User: The target is a nuclear transport factor 2 family protein from Actinomycetes.

Target sequence: MSTPTANKQLVIDFCDALFVPGGAEAAVGKYLSPNYIQHNPYAADGPDALAAFVNSALARNPQTRYELQRSAAEGDLVFVHWRMTTGPADRGTAVTEIFRIDGDRIVEHWDVMQAMPEQTVSEHPLF

Starting antibody Fv: VH: QVQLVQSGAEVKKPGESVKVSCKASGYTFTKYVMHWVRQAPGQGLEWMGWIAMKFDETQYNEKFKGRVTITADKSTSTAYMELSSLRSEDTAVYYCARDGGTDDYWGQGTTVTVSS VL: DIQMTQSPSSLSASVGDRVTITCKASQNIYKYLAWYQQKPGKAPKLLISSASTLQSGVPSRFSGSGSGTDFTLTISSLQPEDFATYFCQQNYSDSLTFGQGTKVEIK

Here is the predicted structure of the unmutated complex.
């Protein structure tokens, strides 16, 4: 008896653990399926590839932060909207991530990203 | 190992309230959603609501018209379901159930009998 | 609320029979349907998630199919331990609903 809200809780717990410096291997081991499917064009399938990807990103930009903006869940899908910054001068990147859940494991992931443009028509922030 | 242990059987009169407890062990209580489901004699399963401790959120089946309250005590890893203004049709077995993973985990059930 | 309607309400079958139970949702729930087995005096047991995913330890004679609004549980060769009531349940939304159940009786 699984609910979309239970899946959302799982995904947010995973994301919180993943971006702790030094925490990526433990996080992917605890939350991801061994058969985790990655649709980001710059990363490979599997938990180890994600941990390596995250560790490499944090090594390049140690001040990387993800700030939760919005989240939603429906069926076995979880949608998370993040503000990602790589340091105090970074205006930010919008990251929308989609996770598919099977049981208590994350089994599949998609994302899209948009950097903050120099000029906007909208008076509102990207977030 | 995961266990959900519920409080004992209750006999009530119409108009009274009942509060059923569900003590969890063998897992991190606050990381999972807890459901309450009931079953009247000879009838099907009826979902009553859930509590998500991480978000301090609840959702209820509208059928109960605000008569159900689901709470949790994180310090004792115990969930509670309170049903007020009891009617004879509330006679049922009440289950707590943790969200699934690879296995469902259900309490043993608590029989509540409402008799006039 | 998403209504779940099961057919039949009950059935009688012999050991070795192929048994089919159907479940109809009042709206598109995609594949977000589970099947449960319940024996008298016991809590329900999850058999199938996501319409067709067999749970660990569940015998391979159980299978699920369907998507959208029409779903089927099949027992390919009924065994004595399969006498139980079967429920479908949608988890497309946070407001869960069960079908009314199908009682499977021997003979």
């Amino acid at each position: 008896m699984s609910t979309p809200t239970a899946n959302k809780q799982l995904v947010i717990d995973f994301c919180d653990a993943l971006f702790v410096p030094g925490g990526a291997e433990a996080a992917v081991g605890k939350y991801l399926s061994p058969n985790y499917i990655q649709h980001n064009p710059y990363a490979a399938d599997g938990p180890d590839a994600l941990a390596a990807f995250v560790n490499s990103a944090l090594a390049r930009n140690p001040q990387t932060r993800y700030e939760l903006q919005r989240s939603a869940a429906e069926g076995d899908l979880v949608f998370v909207h993040w503000r990602m910054t790589t340091g105090p001068a970074d205006r930010g990147t919008a990251v929308t991530e989609i996770f598919r859940i099977d049981g208590d494991r994350i089994v599949e992931h998609w994302d899209v990203m948009q950097a903050m443009p120099e000029q906007t028509v909208s008076e509102h922030p990207l977030f | 190992q995961v266990q959900l242990v519920q409080s004992g059987a209750e006999v009530k009169k119409p108009g009274e309230s009942v509060k059923v407890s569900c003590k969890a062990s063998g897992y991190t209580f606050t990381k999972y959603v807890m459901h309450w489901v009931r079953q009247a004699p000879g009838q099907g399963l009826e979902w009553m609501g859930w509590i998500a401790m991480k978000f301090d959120e609840t959702q209820y089946n509208e059928k109960f018209k605000g008569r159900v309250t689901i709470t949790a005590d994180k310090s004792t890893s115990t969930a509670y379901m309170e049903l007020s203004s009891l009617r004879s049709e509330d006679t049922a077995v009440y289950y707590c159930a943790r969200d699934g993973g690879t296995d469902d985990y259900w309490g043993q059930g608590t029989t509540v009998t409402v008799s006039s | 609320d998403i209504q779940m309607t099961q057919s039949p309400s009950s059935l009688s079958a012999s050991v070795g029979d192929r048994v089919t139970i159907t479940c109809k949702a009042s709206q598109n729930i995609y594949k977000y349907l589970a099947w449960y087995q319940q024996k008298p005096g016991k809590a329900p047991k999850l058999l199938i998630s996501s319409a067709s995913t067999l749970q660990s330890g569940v015998p391979s004679r159980f299978s699920g199919s369907g998507s959208g609004t029409d779903f089927t549980l099949t027992i390919s060769s009924l065994q004595p331990e399969d006498f139980a009531t079967y429920f479908c349940q949608q988890n497309y939304s946070d407001s869960l609903t069960f079908g009314q159940g199908t009682k499977v009786e021997i003979k």

Expert: Every structure and outcome here is a computed prediction, with no laboratory measurement behind it.

User: Number each chain sequentially, with H: and L: for the antibody and no prefix for the target. What do H:Ala52 to Ser and L:Ser93 to Asp do?

Expert: Predicted affinity is higher, and this mutant becomes the reference. H:Ala52 only grazes Thr5 and Gln9, whereas serine hydrogen-bonds to Gln9. L:93 stays peripheral, and L:Asp94 and L:Leu96 lose some packing. The new hydroxyl may help, but neither substitution is tested alone.

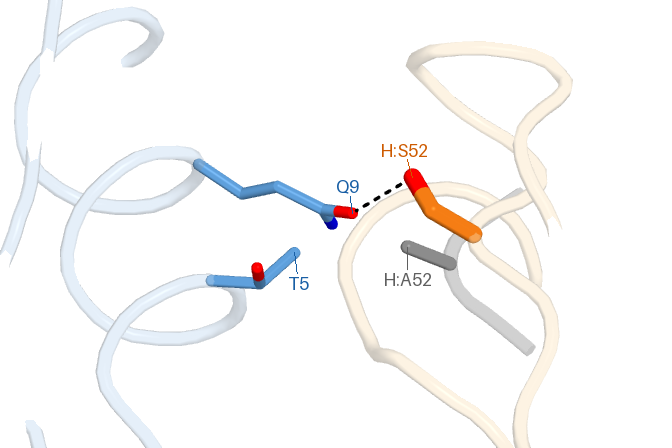
H:Ala52 to Ser beside Thr5 and Gln9, with the old side chain gray, the new one orange and target residues blue. The close-ups each come from a single predicted structure, whose polar contacts are dashed; the text goes by what most predictions agree on, which may be fewer bonds.

User: What about H:Tyr32 to Asn with H:Gly100 to Ile?

Expert: The calculation disfavors the pair. H:32 remains marginal at Gln9, while isoleucine keeps glycine's backbone hydrogen bond to Met1 and adds packing against Asp104. Crowding that carboxylate with a hydrophobic group could be costly, as could losing the tyrosine ring.

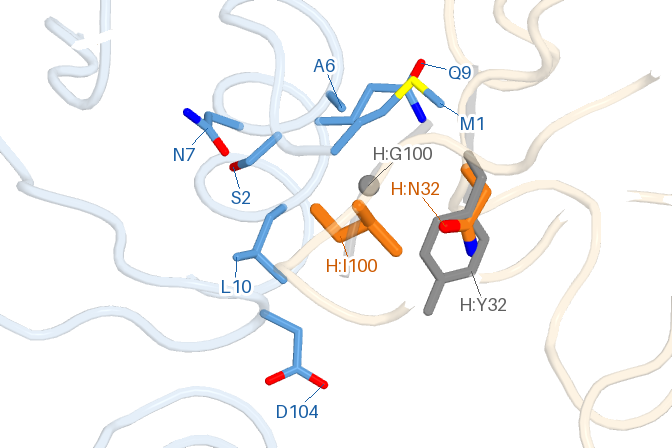
H:Gly100 to Ile and H:Tyr32 to Asn, with Met1, Gln9 and Asp104.

User: And H:Lys54 to Gly with L:Asn91 to Tyr?

Expert: This mutant is favored and carries forward as the reference. Glycine gives up lysine's salt bridge to Asp13 and its packing on Gln9, Ile12 and Asp13. Hydrogen bonds from H:Lys31 and H:Ser52 to Gln9, and from H:Gly100 to Met1, also disappear. Tyrosine trades a hydrogen bond to the Ser2 backbone for packing against Met1 and Ser2. A better fit around the target's N-terminus may outweigh the lost polar contacts.

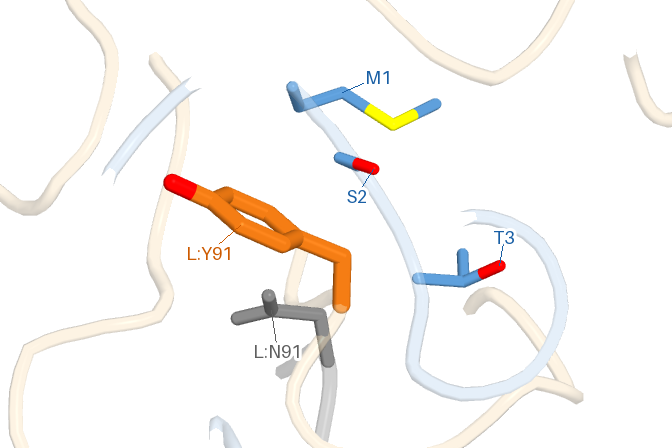
L:Asn91 to Tyr beside Met1, Ser2 and Thr3.

User: How do H:Gly54 to Tyr and L:Tyr91 to Phe fare?

Expert: Predicted affinity is far lower. H:Tyr54 rests against Gln9 and Ile12, where glycine hardly reaches, but L:Phe91 loses the packing on Met1 and Ser2, and L:Asp94 loses a hydrogen bond to Thr3. Either the added bulk or the missing hydroxyl may loosen the hold on the N-terminus.

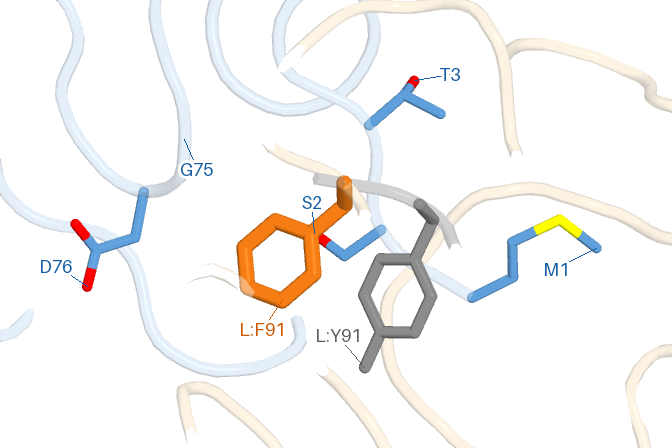
L:Tyr91 to Phe with Met1, Ser2, Gly75 and Asp76.

User: What happens with H:Thr102 to Lys and L:Asp93 to His?

Expert: Predicted affinity is essentially unchanged, so the reference stays. Lysine loses threonine's packing against Asp104 and forms no salt bridge despite its opposite charge. Histidine, like aspartate, only brushes Thr3 and Pro4. Both positions seem to have some latitude.

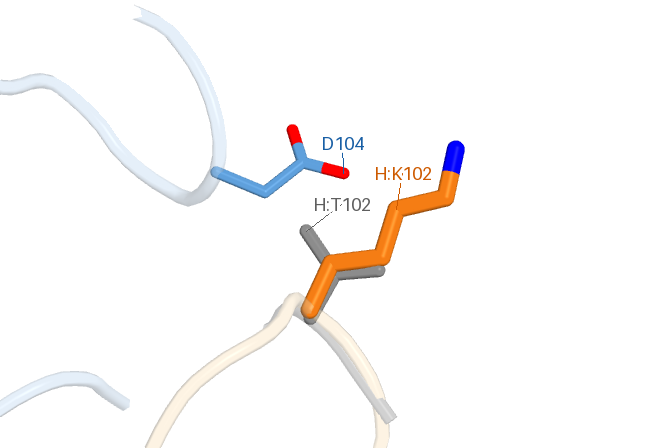
H:Thr102 to Lys beside Asp104.

User: What of H:Gly100 to Leu with L:Tyr91 to Ile?

Expert: They are strongly disfavored. In the reference, glycine lies near Met1, Ser2 and Ala6, and tyrosine packs against the first two. The mutant cannot be placed reliably, so its contacts are unknown, though branched side chains may fit this space poorly.

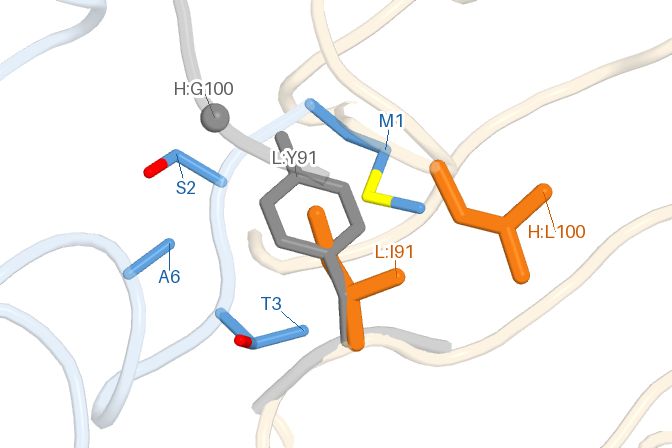
L:Tyr91 to Ile and H:Gly100 to Leu, laid onto the reference pose near Met1, Ser2, Thr3 and Ala6.

User: And H:Gly54 to Gln with L:Asp93 to Ser?

Expert: This pair has much lower predicted affinity. Glutamine adds hydrogen bonds to Gln9 and Asp13, H:Lys31 and H:Ser52 regain theirs to Gln9, and L:93 remains peripheral. These contacts do not explain the drop.

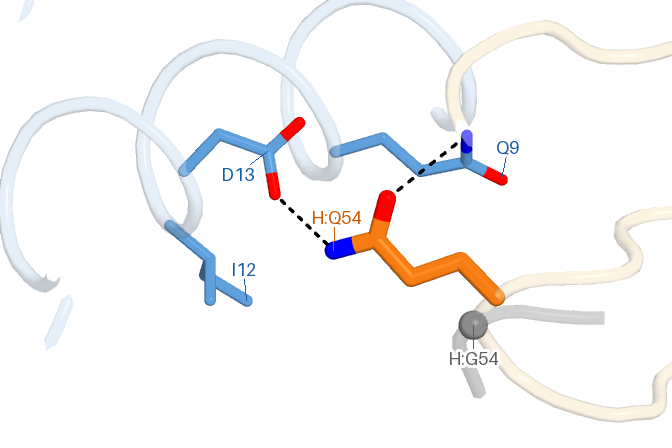
H:Gly54 to Gln with Gln9, Ile12 and Asp13.

User: What follows from H:Asp99 to Leu and H:Gly101 to Leu?

Expert: Predicted affinity is lower. H:Asp99 hydrogen-bonds to both the backbone and side chain of Thr3, which a leucine side chain cannot do. The pose shifts: H:Leu99 makes a backbone bond to Met1, and H:Leu101 packs against Met1 and Asp76 while its backbone bonds to Asp102. Packing on Thr5, Lys8 and Asp13 is lost elsewhere, suggesting a poorer seat on that helix.

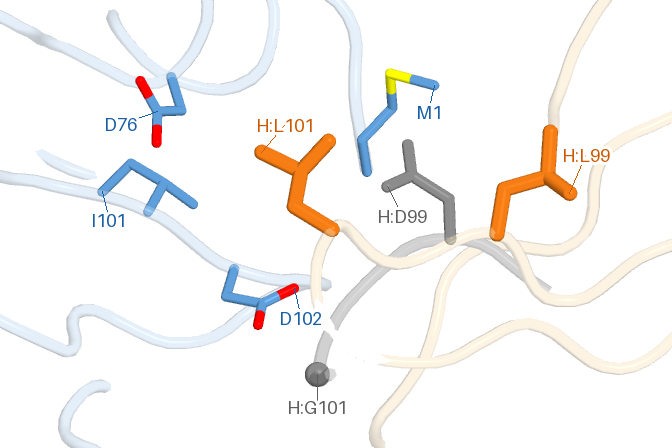
H:Asp99 to Leu and H:Gly101 to Leu near Met1, Asp76 and Asp102, with the reference laid onto the new pose.

User: How about H:Phe55 to Asp and L:Asp94 to His?

Expert: The calculation heavily disfavors this mutant and gives no dependable pose. In the reference, H:Phe55 covers Lys8, Gln9 and Ile12, a job ill suited to a small charged group. L:Asp94 hydrogen-bonds to Thr3, Thr5 and the Thr5 backbone. Either loss could be responsible.

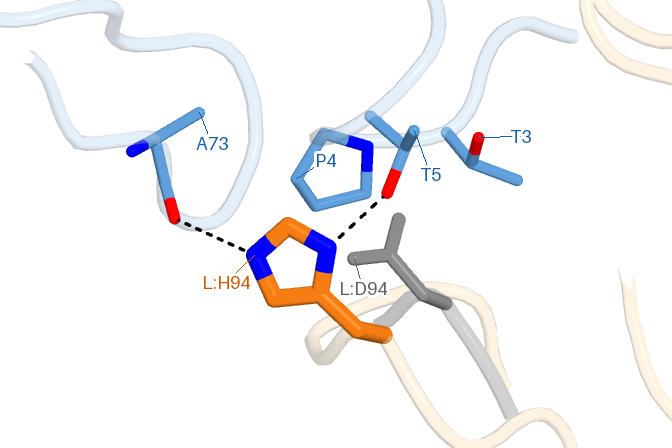
L:Asp94 to His with Thr3, Pro4, Thr5 and Ala73.

User: What if L:Asp94 to His comes with H:Ser52 to Gln instead?

Expert: Predicted affinity is again far lower, and the placement is uncertain. H:Ser52 has only light contact with Thr5 and Gln9, though glutamine might crowd them. Suspicion falls on the shared substitution, since a carboxylate suits the hydroxyls and exposed backbone amides at a helix's start, but neither mutant isolates it.

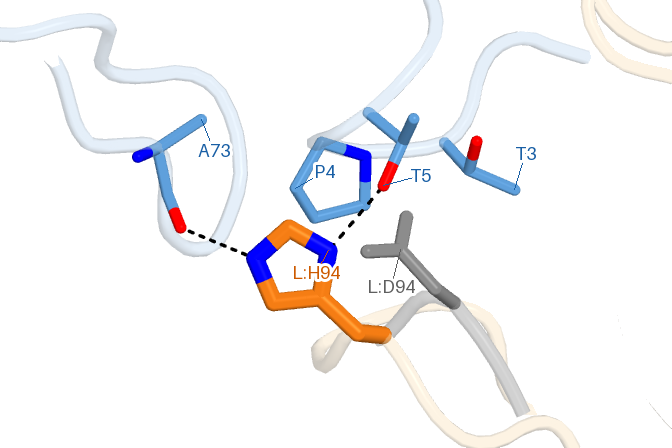
L:Asp94 to His beside the Thr3 to Thr5 stretch.

User: What do H:Thr30 to Ile and L:Tyr32 to Leu give?

Expert: They give higher predicted affinity and a new reference. H:30 just skims Gln9 either way. Leucine loses tyrosine's hydrogen bond to Asp76 but packs against Gly75 as well as Asp76. A snugger fit to that loop is plausible, although H:Ile30 may also contribute.

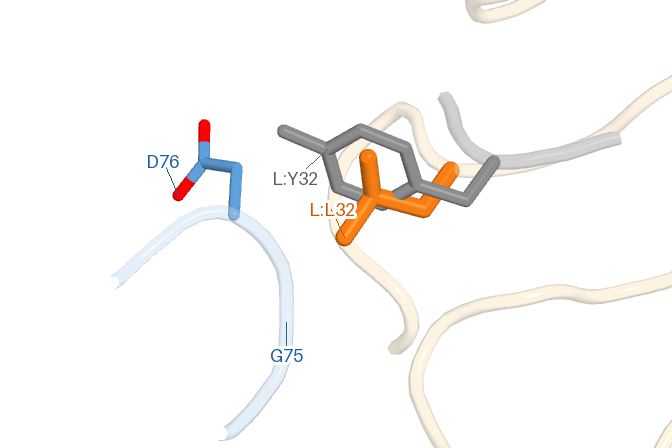
L:Tyr32 to Leu beside Gly75 and Asp76.

User: And H:Phe55 to Leu with H:Glu57 to Met?

Expert: That combination is disfavored. Leucine still meets Lys8 and Gln9 and adds a backbone hydrogen bond to Gln9, but loses the ring's packing on Thr5 and Ile12. Methionine gives up glutamate's faint contact with Lys8. The broader aromatic face probably covers the helix better.

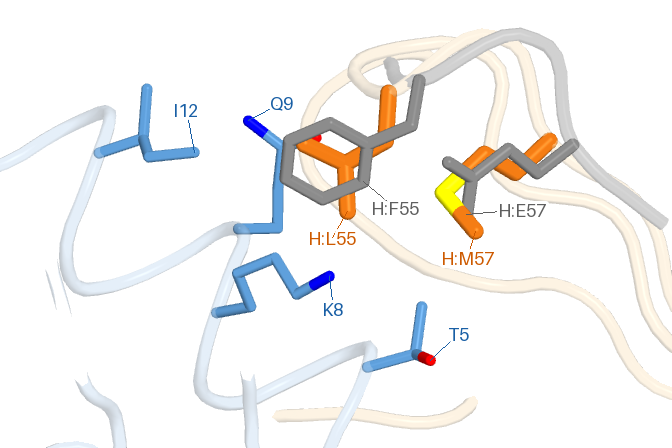
H:Phe55 to Leu and H:Glu57 to Met with Thr5, Lys8, Gln9 and Ile12.

User: How does H:Gly54 to Arg with H:Asp99 to Ser compare?

Expert: Its predicted affinity is much lower. Arginine gains salt bridges to Asp13 and Asp16, but serine loses aspartate's hydrogen bonds and packing at Thr3, and L:Asp94 loses its Thr3 bond too. The new charge pairs apparently cannot make up for this, and arginine may itself be a burden.

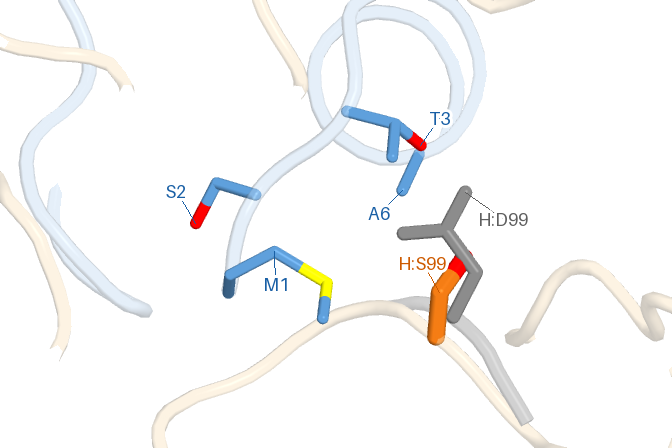
H:Asp99 to Ser near Met1, Ser2, Thr3 and Ala6.

User: What about L:Tyr91 to Phe and L:Asp94 to Leu?

Expert: The pair is sharply disfavored, with no trustworthy structure to inspect. Leucine cannot reproduce aspartate's hydrogen bonds to Thr3 and Thr5, and phenylalanine may forfeit tyrosine's packing on Met1, as in the earlier L:Phe91 mutant.

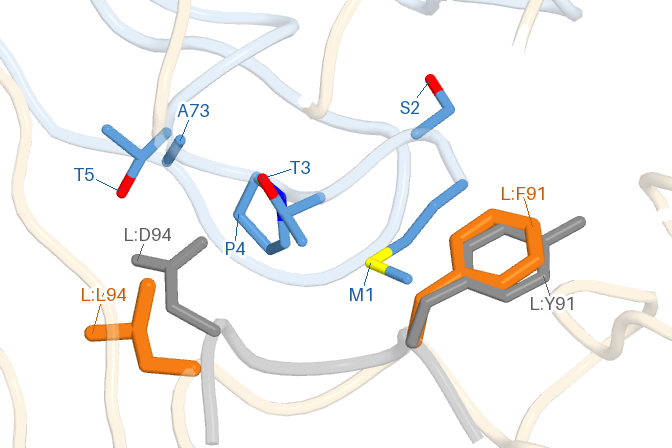
L:Asp94 to Leu and L:Tyr91 to Phe with Met1 through Thr5.

User: And H:Gly54 to His with L:Asp93 to Trp?

Expert: Predicted affinity falls far below that of the reference. Two marginal positions gain packing, histidine on Gln9 and tryptophan on Glu74, while H:Lys31 exchanges packing on Asp13 for a backbone bond to Gln9. That bond returns whenever H:Gly54 is replaced, hinting that a side chain here seats the loop differently.

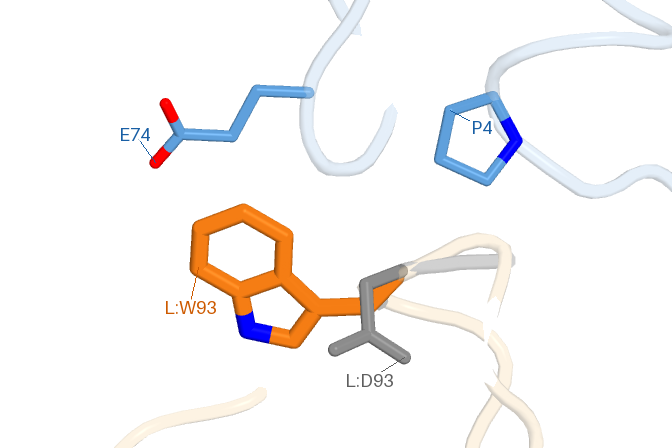
L:Asp93 to Trp beside Pro4 and Glu74.

User: Which design is best overall, and what does this target want?

Expert: The best carries H:Thr30 to Ile, H:Ala52 to Ser, H:Lys54 to Gly, L:Tyr32 to Leu, L:Asn91 to Tyr and L:Ser93 to Asp. Its interface is confidently modelled, and its predicted affinity is far higher than the starting design's.

Final Fv: VH: QVQLVQSGAEVKKPGESVKVSCKASGYTFIKYVMHWVRQAPGQGLEWMGWISMGFDETQYNEKFKGRVTITADKSTSTAYMELSSLRSEDTAVYYCARDGGTDDYWGQGTTVTVSS VL: DIQMTQSPSSLSASVGDRVTITCKASQNIYKLLAWYQQKPGKAPKLLISSASTLQSGVPSRFSGSGSGTDFTLTISSLQPEDFATYFCQQYYDDSLTFGQGTKVEIK

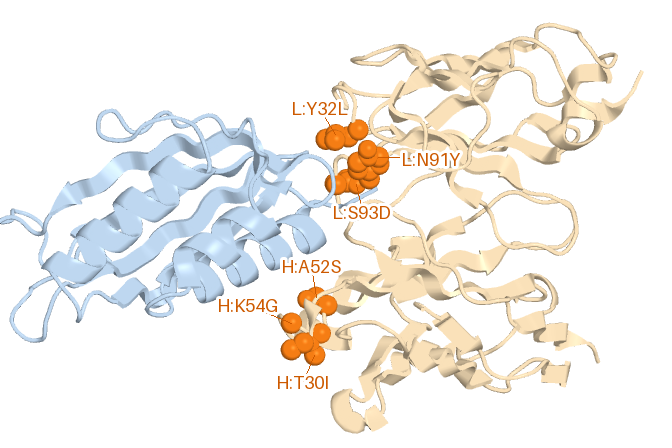
The whole final complex, with the target pale blue, the binder pale orange and side chains that differ from the start as orange spheres.

The predictions favor a close hold on the target's N-terminus: aspartates at H:99 and L:94 to hydrogen-bond with Thr3 and, for L:94, Thr5, plus tyrosine at L:91 against Met1. Along the adjoining helix they favor an aromatic H:Phe55, accompanied by packing from H:Val33 and H:Trp50, and glycine at H:54. L:Leu32 and L:Tyr92 cover Glu74 through Asp76, while H:102 and L:93 appear to allow some variation.

Because the substitutions come in pairs, these preferences are inferences. The calculation argues against replacing either key aspartate, changing L:Tyr91, removing the H:Phe55 ring, or adding bulk at H:54, H:100 or H:101, even when doing so brings new hydrogen bonds or salt bridges.